A binder to this site on Redoxin faces two kinds of chemistry side by side. A helical stretch mixes charged side chains with aliphatic and aromatic ones, so its nonpolar surface must be covered without leaving charges stranded. The neighboring β-strand offers backbone groups that form hydrogen bonds only with a closely aligned partner.

Target sequence: MSNKQKIILWSKNGCSYCQDIQSYFNEQHITYSTIDVTEHDHYRNILEEKYGVRYVPVVEISRDTHVYQALLNPDIDTLRKALS

Starting nanobody (VHH) sequence: EVQLVESGGGVVQPGGSLRLSCAASGFTLSAYSMYWYRQAAGIERELIAAIFRRGGTLYVDSVKGRFTISRDNSENTMYLQMNSLRAEDTGLYYCARWVTIRGEDPGYVIAEISWGQGTLVTVSS

Co-folded model of the target and the binder:
């Protein structure tokens, strides 16, 4: 990976939209980290404080250490545009 | 100008304790949810603790029961008390303030993060 982007996927087990995003990242060889809320439901408090939502998927994209773009329940087309 | 200055890092042996401070200026710390992150060598910064503006706290599993986040609003300062330190706690510790900007686009959000310069914690004999 030569990409400077930092990507964080907020996900849970049994979430088909989360799985679609993971498959897209894997197919595109995109490096990402995952925050899994399945056994850490209280981590949703962070999403609520930051973005006003408690649902997943949420994708955080950072191109520098001071600014994050957050996509709330994005479809693959939205995600592809944000990453290009 | 928003500034965050961390202090209190140092070298300690396993099992030891440190108290980190995050002095804030340019804003009222109690008006915001505040966060501690750490960065080990070769790893991206990871969230470890949060204190919400309404007073609740959150810890990730790796530090829960060992670390305590708190704040003193009269000093405009946030703290991280770290007990039972382990080698894997070694790293650069940052405090952070997040500000979320919502435009008219639903589902798209910008977050601005103010960081301190970090304070180094080394856990080794």
């Amino acid at each position: 990976m030569s990409n400077k982007q930092k990507i964080i996927l907020w996900s849970k087990n049994g979430c088909s939209y989360c799985q679609d995003i993971q498959s897209y990242f894997n197919e595109q060889h995109i490096t990402y980290s995952t925050i899994d809320v399945t056994e850490h439901d209280h981590y949703r408090n962070i999403l609520e404080e930051k973005y006003g939502v408690r649902y997943v998927p949420v994708v955080e994209i950072s191109r520098d250490t001071h600014v994050y773009q957050a996509l709330l329940n994005p479809d693959i087309d939205t995600l592809r545009k944000a990453l290009s | 100008e928003v500034q965050l200055v961390e202090s209190g890092g140092g070298v300690v042996q396993p099992g030891g304790s440190l108290r980190l401070s995050c002095a804030a200026s340019g804003f009222t710390l109690s008006a915001y949810s505040m966060y501690w992150y750490r960065q080990a060598a070769g790893i991206e910064r990871e969230l470890i603790a949060a204190i919400f503006r309404r007073g609740g706290t959150l810890y990730v599993d790796s530090v829960k029961g060992r670390f305590t986040i708190s704040r003193d609003n009269s000093e405009n300062t946030m703290y991280l008390q770290m007990n039972s330190l382990r080698a894997e706690d070694t790293g650069l510790y940052y405090c952070a303030r997040w500000v979320t900007i919502r435009g008219e686009d639903p589902g798209y959000v910008i977050a601005e993060i103010s960081w301190g310069q970090g304070t180094l914690v080394t856990v080794s004999s």

All structures and outcomes here are computed predictions, not measurements, and real binding may differ. Residues are numbered sequentially along each chain, not by an antibody scheme.

In the starting model, the binder's CDR3 pairs with the target backbone from H66 to L72, while CDR1, CDR2 and framework residues meet the helical stretch around target I46 and E49. Each design adds one mutation to the parent, the best binder up to that point.

## Design 1: A111T

A111T, in CDR3, is predicted to bind worse than the starting nanobody and is not kept. Threonine preserves the backbone hydrogen bond with target Y68 but gains no contact, and elsewhere binder V60 loses touch with target Y43. A branched, polar side chain may fit this part of the paired strand less easily than a methyl group.

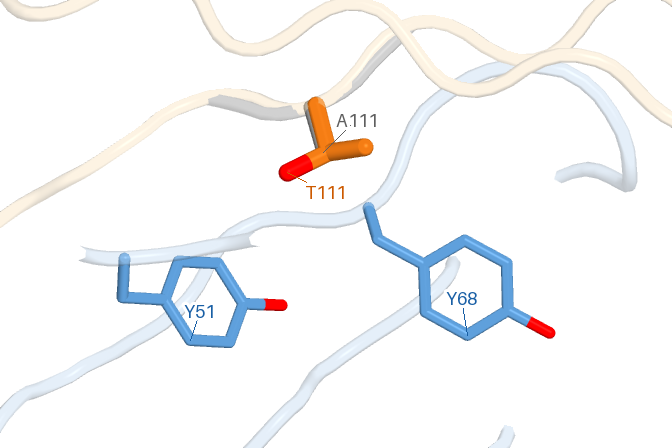
A111T beside target Y51 and Y68, with the old side chain in gray, the new one in orange and target residues in blue. Here and below, any dashes link polar atoms that lie close in one sampled model; the description keeps to bonds found in a majority of the models.

## Design 2: L58F

The CDR2 mutation L58F is expected to enhance affinity. Like leucine, phenylalanine rests against target H42, Y43 and I46, but its broad ring probably covers this partly aromatic patch more fully. Binder F52 now reaches target I46 and the backbone of binder Y59 hydrogen-bonds to target H42, although binder V109 loses contact with target L72. This design becomes the parent.

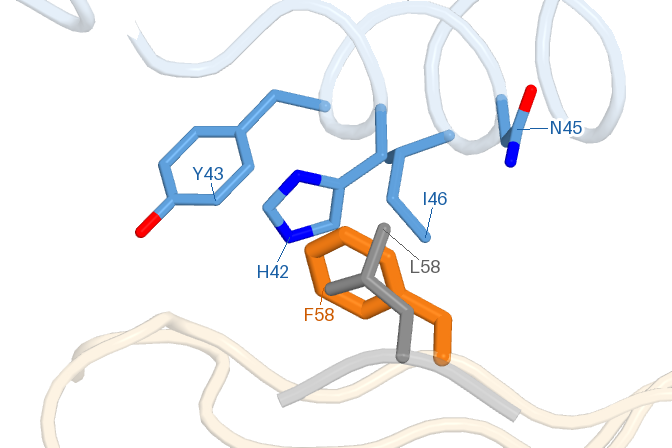
L58F with target H42, Y43, N45 and I46.

## Design 3: E112T

E112T, in CDR3, leaves predicted affinity about the same. Both glutamate and threonine only graze target H66, which suggests that the charge contributes little. The backbone of binder R45 loses its hydrogen bond to target K6 at no evident cost. The parent keeps E112.

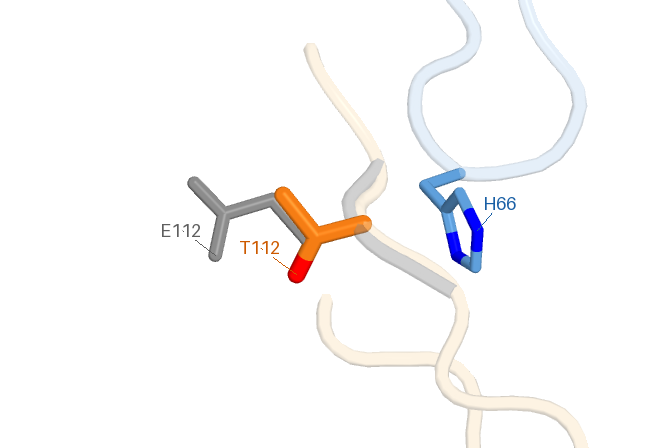
E112T next to target H66.

## Design 4: T100Q

With T100Q in CDR3, the nanobody is predicted to bind about as well as the parent. Threonine hydrogen-bonds to the backbone of target K50, whereas the longer glutamine makes only marginal contact with that residue. New packing between binder W98 and target Y51 may offset the loss. T100 is retained.

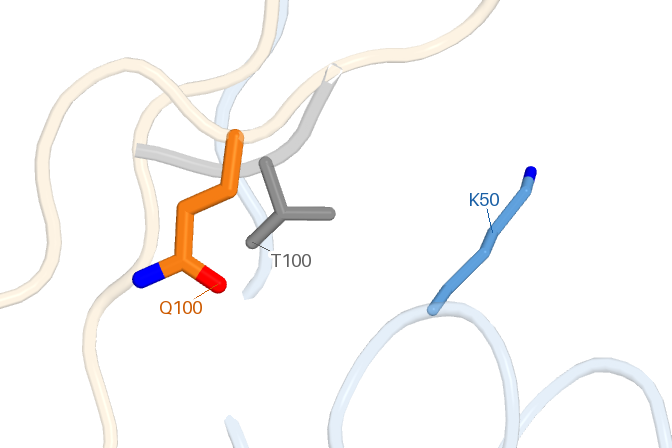
T100Q near target K50.

## Design 5: I113V

I113V, near the end of CDR3, is predicted to stabilize the complex. Valine keeps the backbone hydrogen bonding to target H66 and the packing against H66 and Y68, giving up contact with target V67. Further along the strand, binder V109 regains target L72. A shorter side chain that is still β-branched and nonpolar may let the paired strands settle more evenly. The mutation is carried forward.

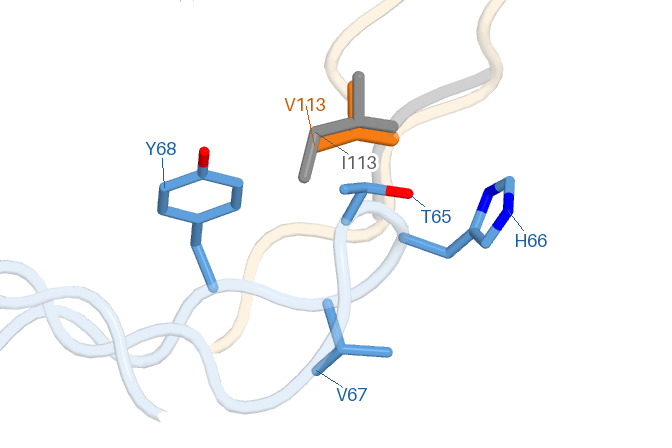
I113V alongside target T65, H66, V67 and Y68.

## Design 6: W98I

W98I, at the base of CDR3, is expected to enhance affinity. Tryptophan lies against target K50, Y51 and Y68, while isoleucine merely brushes K50 and Y68, and the hydrogen bond between binder Y37 and target K50 disappears. In exchange, binder T100 closes against target K50 and Y51, and binder A111 against target Y68. The bulky indole may have been holding these neighbors away from the surface. The parent now carries I98.

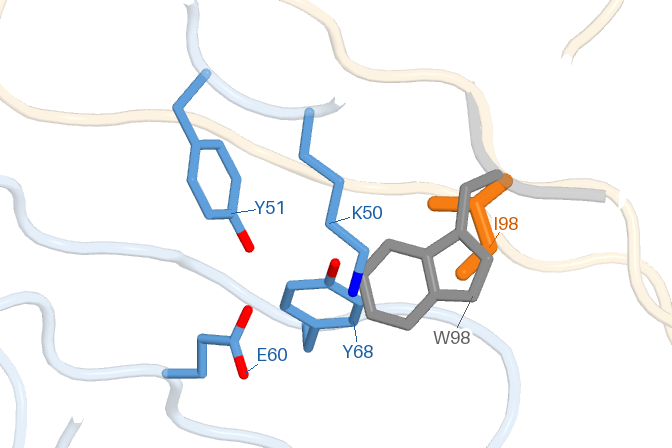
W98I among target K50, Y51, E60 and Y68.

## Design 7: E112T

Made on the updated parent, E112T has no appreciable effect on predicted binding. Either side chain sits at the fringe of target H66, so the mutations at binder positions 98 and 113 do not appear to give this position a new role. It is not adopted.

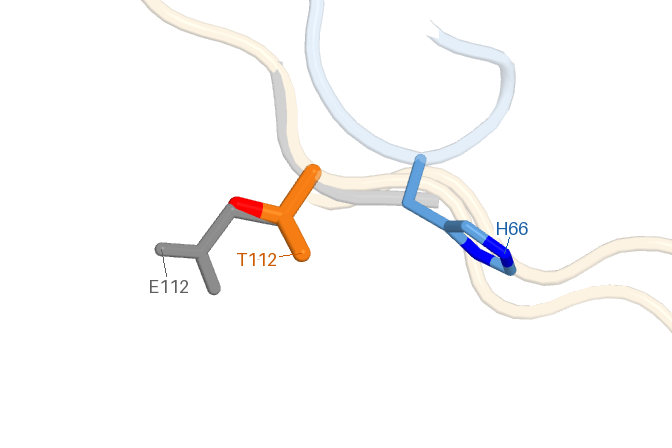
E112T in the updated parent, with target H66.

## Design 8: Y35L

The CDR1 mutation Y35L is predicted to destabilize the complex severely. Tyrosine leans on target K50, but leucine finds no consistent partner. CDR3 suffers too: binder T100 and Y108 lose their hydrogen bonds to the target's K50 backbone and Q69, respectively, and binder A111 parts from target Y68. The ring probably provides a platform for the lysine's aliphatic stem that the shorter leucine cannot supply. Y35 stays.

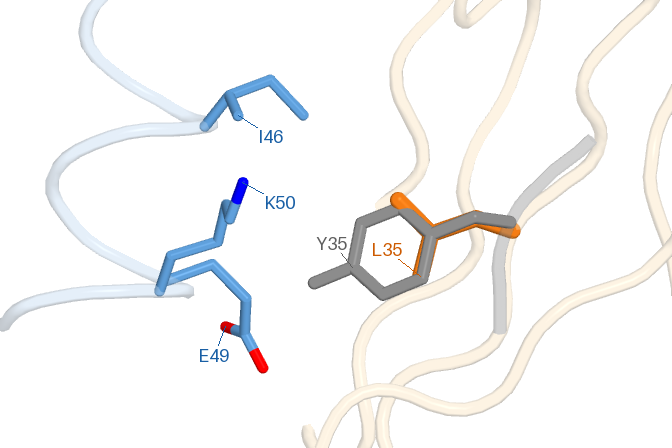
Y35L with target I46, E49 and K50.

## Design 9: S33R

S33R, also in CDR1, is expected to reduce affinity. Serine sits against target E49 and hydrogen-bonds to it. Arginine remains in contact, but bonds to the glutamate's backbone and forms no salt bridge despite its complementary charge. Binder F52 also loses contact with target N45, suggesting that the long side chain crowds a space suited to a small hydroxyl. The parent is unchanged.

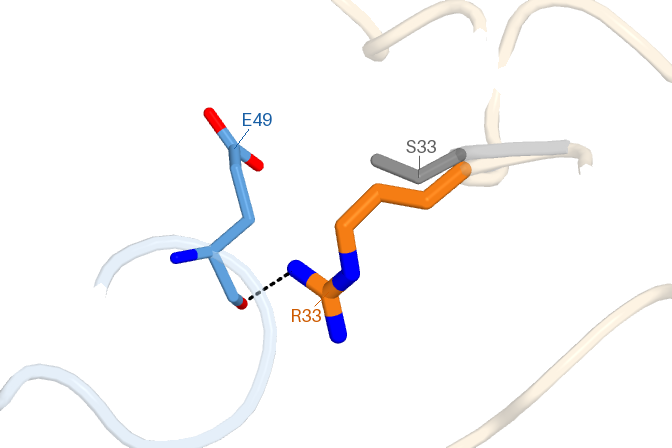
S33R beside target E49.

## Design 10: Y59D

Y59D, in CDR2, is predicted to be roughly neutral. This position hydrogen-bonds to target H42 through its backbone, which aspartate does just as tyrosine does. That probably explains why exchanging a ring for a charge matters so little. The parent keeps tyrosine.

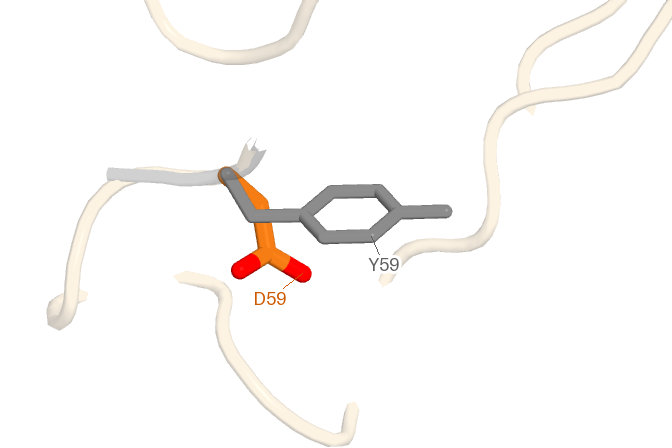
Y59D, with no target residue close enough to be drawn.

## Design 11: F52R

With F52R in CDR2, the nanobody is predicted to bind far worse. Phenylalanine spans target N45, I46 and E49, whereas arginine engages only E49, with which it forms a salt bridge. The ion pair apparently cannot repay the lost cover over the helix, perhaps because both charges must shed water to meet. The mutation is discarded.

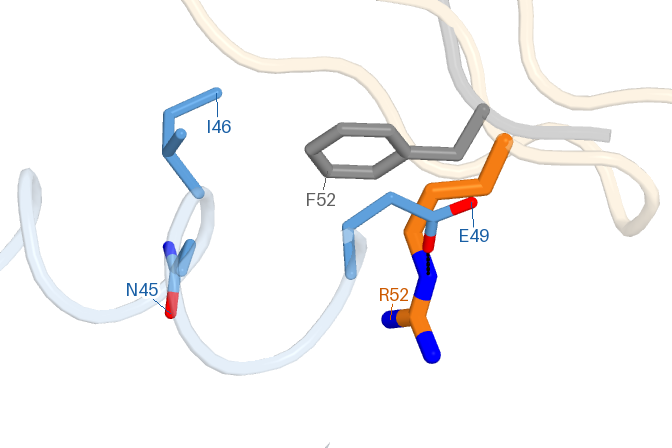
F52R facing target N45, I46 and E49.

## Design 12: I98S

I98S, in CDR3, is expected to reduce affinity sharply. The direct change is small, from glancing contact with target K50 and Y68 to glancing contact with K50 alone. However, binder Y35 no longer rests on target K50, and binder T100 loses its packing against K50 and Y51. Taken with W98I, this suggests that position 98 supports its neighbors and needs moderate nonpolar bulk, with tryptophan too large and serine too small or polar. I98 remains.

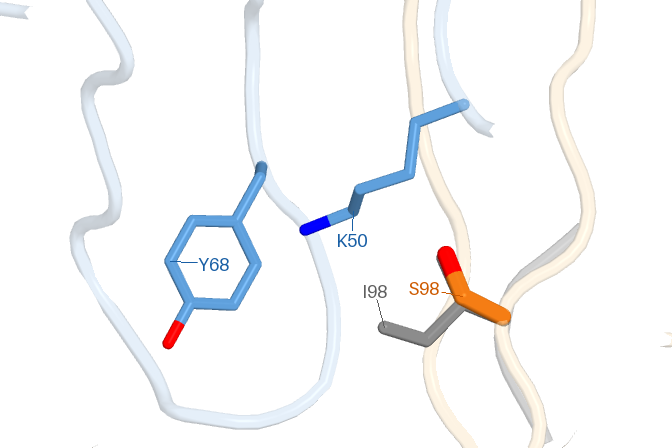
I98S near target K50 and Y68.

## Design 13: E112Q

The CDR3 mutation E112Q leaves the predicted stability of the complex essentially unchanged. Glutamine removes the charge while preserving the shape of glutamate, and it skims target H66 in the same way. As with threonine, the acid appears dispensable, but its replacement offers no advantage and is not kept.

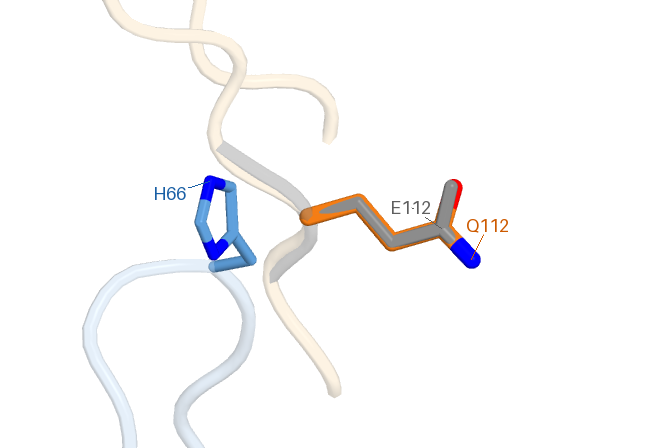
E112Q next to target H66.

## Design 14: Y59L

Y59L, in CDR2, is predicted to bind much like the parent. The backbone hydrogen bond to target H42 survives with an aliphatic side chain, as it does with an acidic one, consistent with a position that acts through its main chain. Y59 is retained.

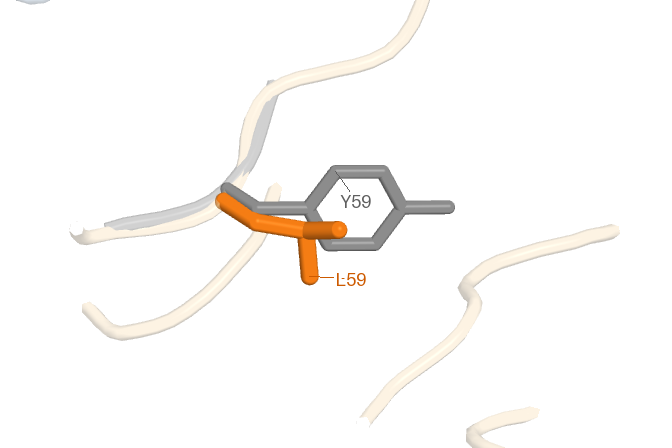
Y59L, with no target residue near enough to appear.

## Design 15: V113K

V113K, in CDR3, is predicted to destabilize the complex. Lysine still pairs with the backbone of target H66 and lies against H66 and Y68, so the local contacts do not explain the result. Elsewhere, binder Y35 loses contact with target K50. A flexible, charged residue may hold the strand less well than either valine or isoleucine. The parent keeps V113.

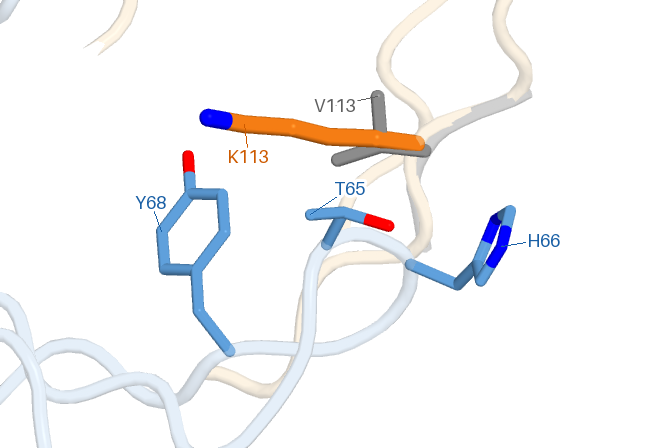
V113K alongside target T65, H66 and Y68.

## Design 16: Y108I

With Y108I in CDR3, the nanobody is predicted to bind better. Tyrosine hydrogen-bonds to target Q69 and touches both Q69 and L71, while isoleucine keeps only the contact with L71. The contacts alone therefore do not account for the gain. Isoleucine may be a better nonpolar match for the leucine, and its β-branching may favor the extended backbone needed for strand pairing. This design becomes the parent.

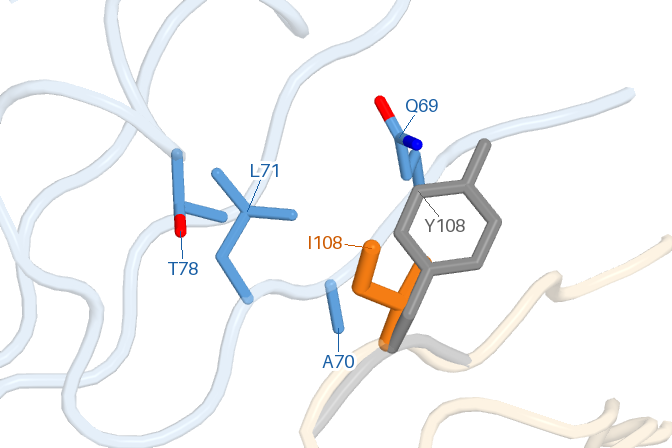
Y108I with target Q69, A70, L71 and T78.

## Design 17: Y59D

Y59D, now made in the parent carrying I108, is expected neither to enhance nor to reduce affinity appreciably. The CDR2 backbone again holds its hydrogen bond to target H42 with either side chain. The mutation is not carried forward.

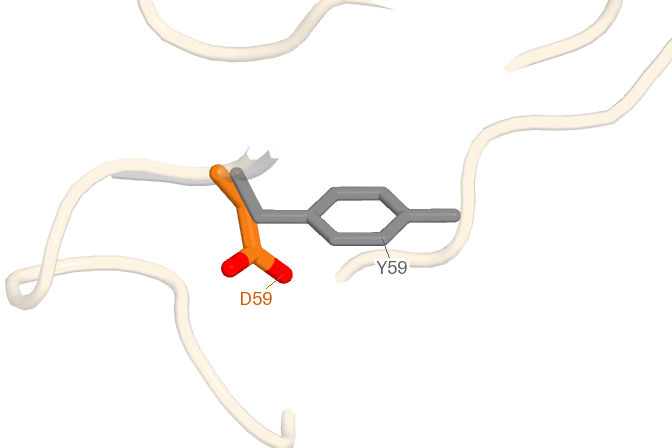
Y59D in the parent carrying I108, with no target residue close enough to be drawn.

## Design 18: G107L

G107L, in CDR3, makes little difference to predicted binding. Leucine preserves the backbone hydrogen bond with target L72 and adds side-chain contact with the same residue. At the end of the paired segment, that contact may be too exposed to contribute much. G107 stays.

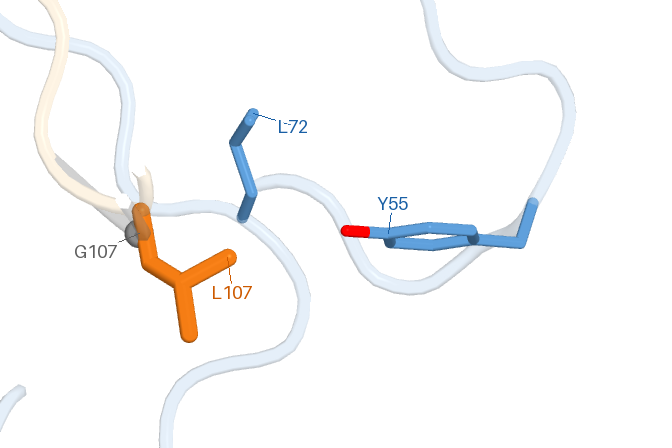
G107L near target Y55 and L72.

## The final design and what the target favors

The best design combines L58F, W98I, Y108I and I113V. Its interface is modelled with confidence, and it is predicted to bind far better than the starting nanobody.

Final sequence: EVQLVESGGGVVQPGGSLRLSCAASGFTLSAYSMYWYRQAAGIERELIAAIFRRGGTFYVDSVKGRFTISRDNSENTMYLQMNSLRAEDTGLYYCARIVTIRGEDPGIVIAEVSWGQGTLVTVSS

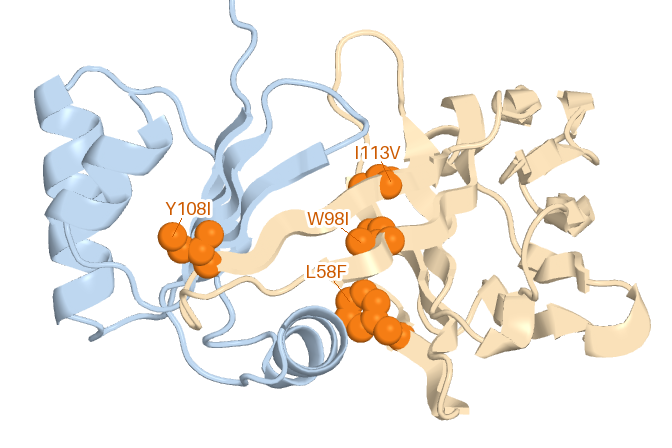
The whole final complex, with the target in pale blue, the binder in pale orange and side chains that differ from the start as orange spheres.

Over the target's helical stretch, the predictions favor aromatic binder residues: Y35 against K50, F52 across N45, I46 and E49, and F58 over H42, Y43 and I46. A small hydrogen-bonding side chain at binder position 33 suits target E49. Binder L47, V60 and D61 extend this surface, though their preferences are untested.

Along the target strand, the predictions favor backbone pairing through binder positions 107, 109, 111 and 113, with compact nonpolar side chains: isoleucine at 108, alanine at 111 and valine at 113. A medium-sized hydrophobic residue at binder position 98 appears to let Y35 and T100 close around target K50. Binder positions 59 and 112 tolerate every replacement tried, as do 100 and 107 on more limited evidence.

The predictions argue against pursuing target E49 with arginine at binder position 33 or 52, replacing the ring at 35 with leucine, or placing threonine at 111 or lysine at 113. At position 98, they disfavor both a bulky indole and a small polar side chain.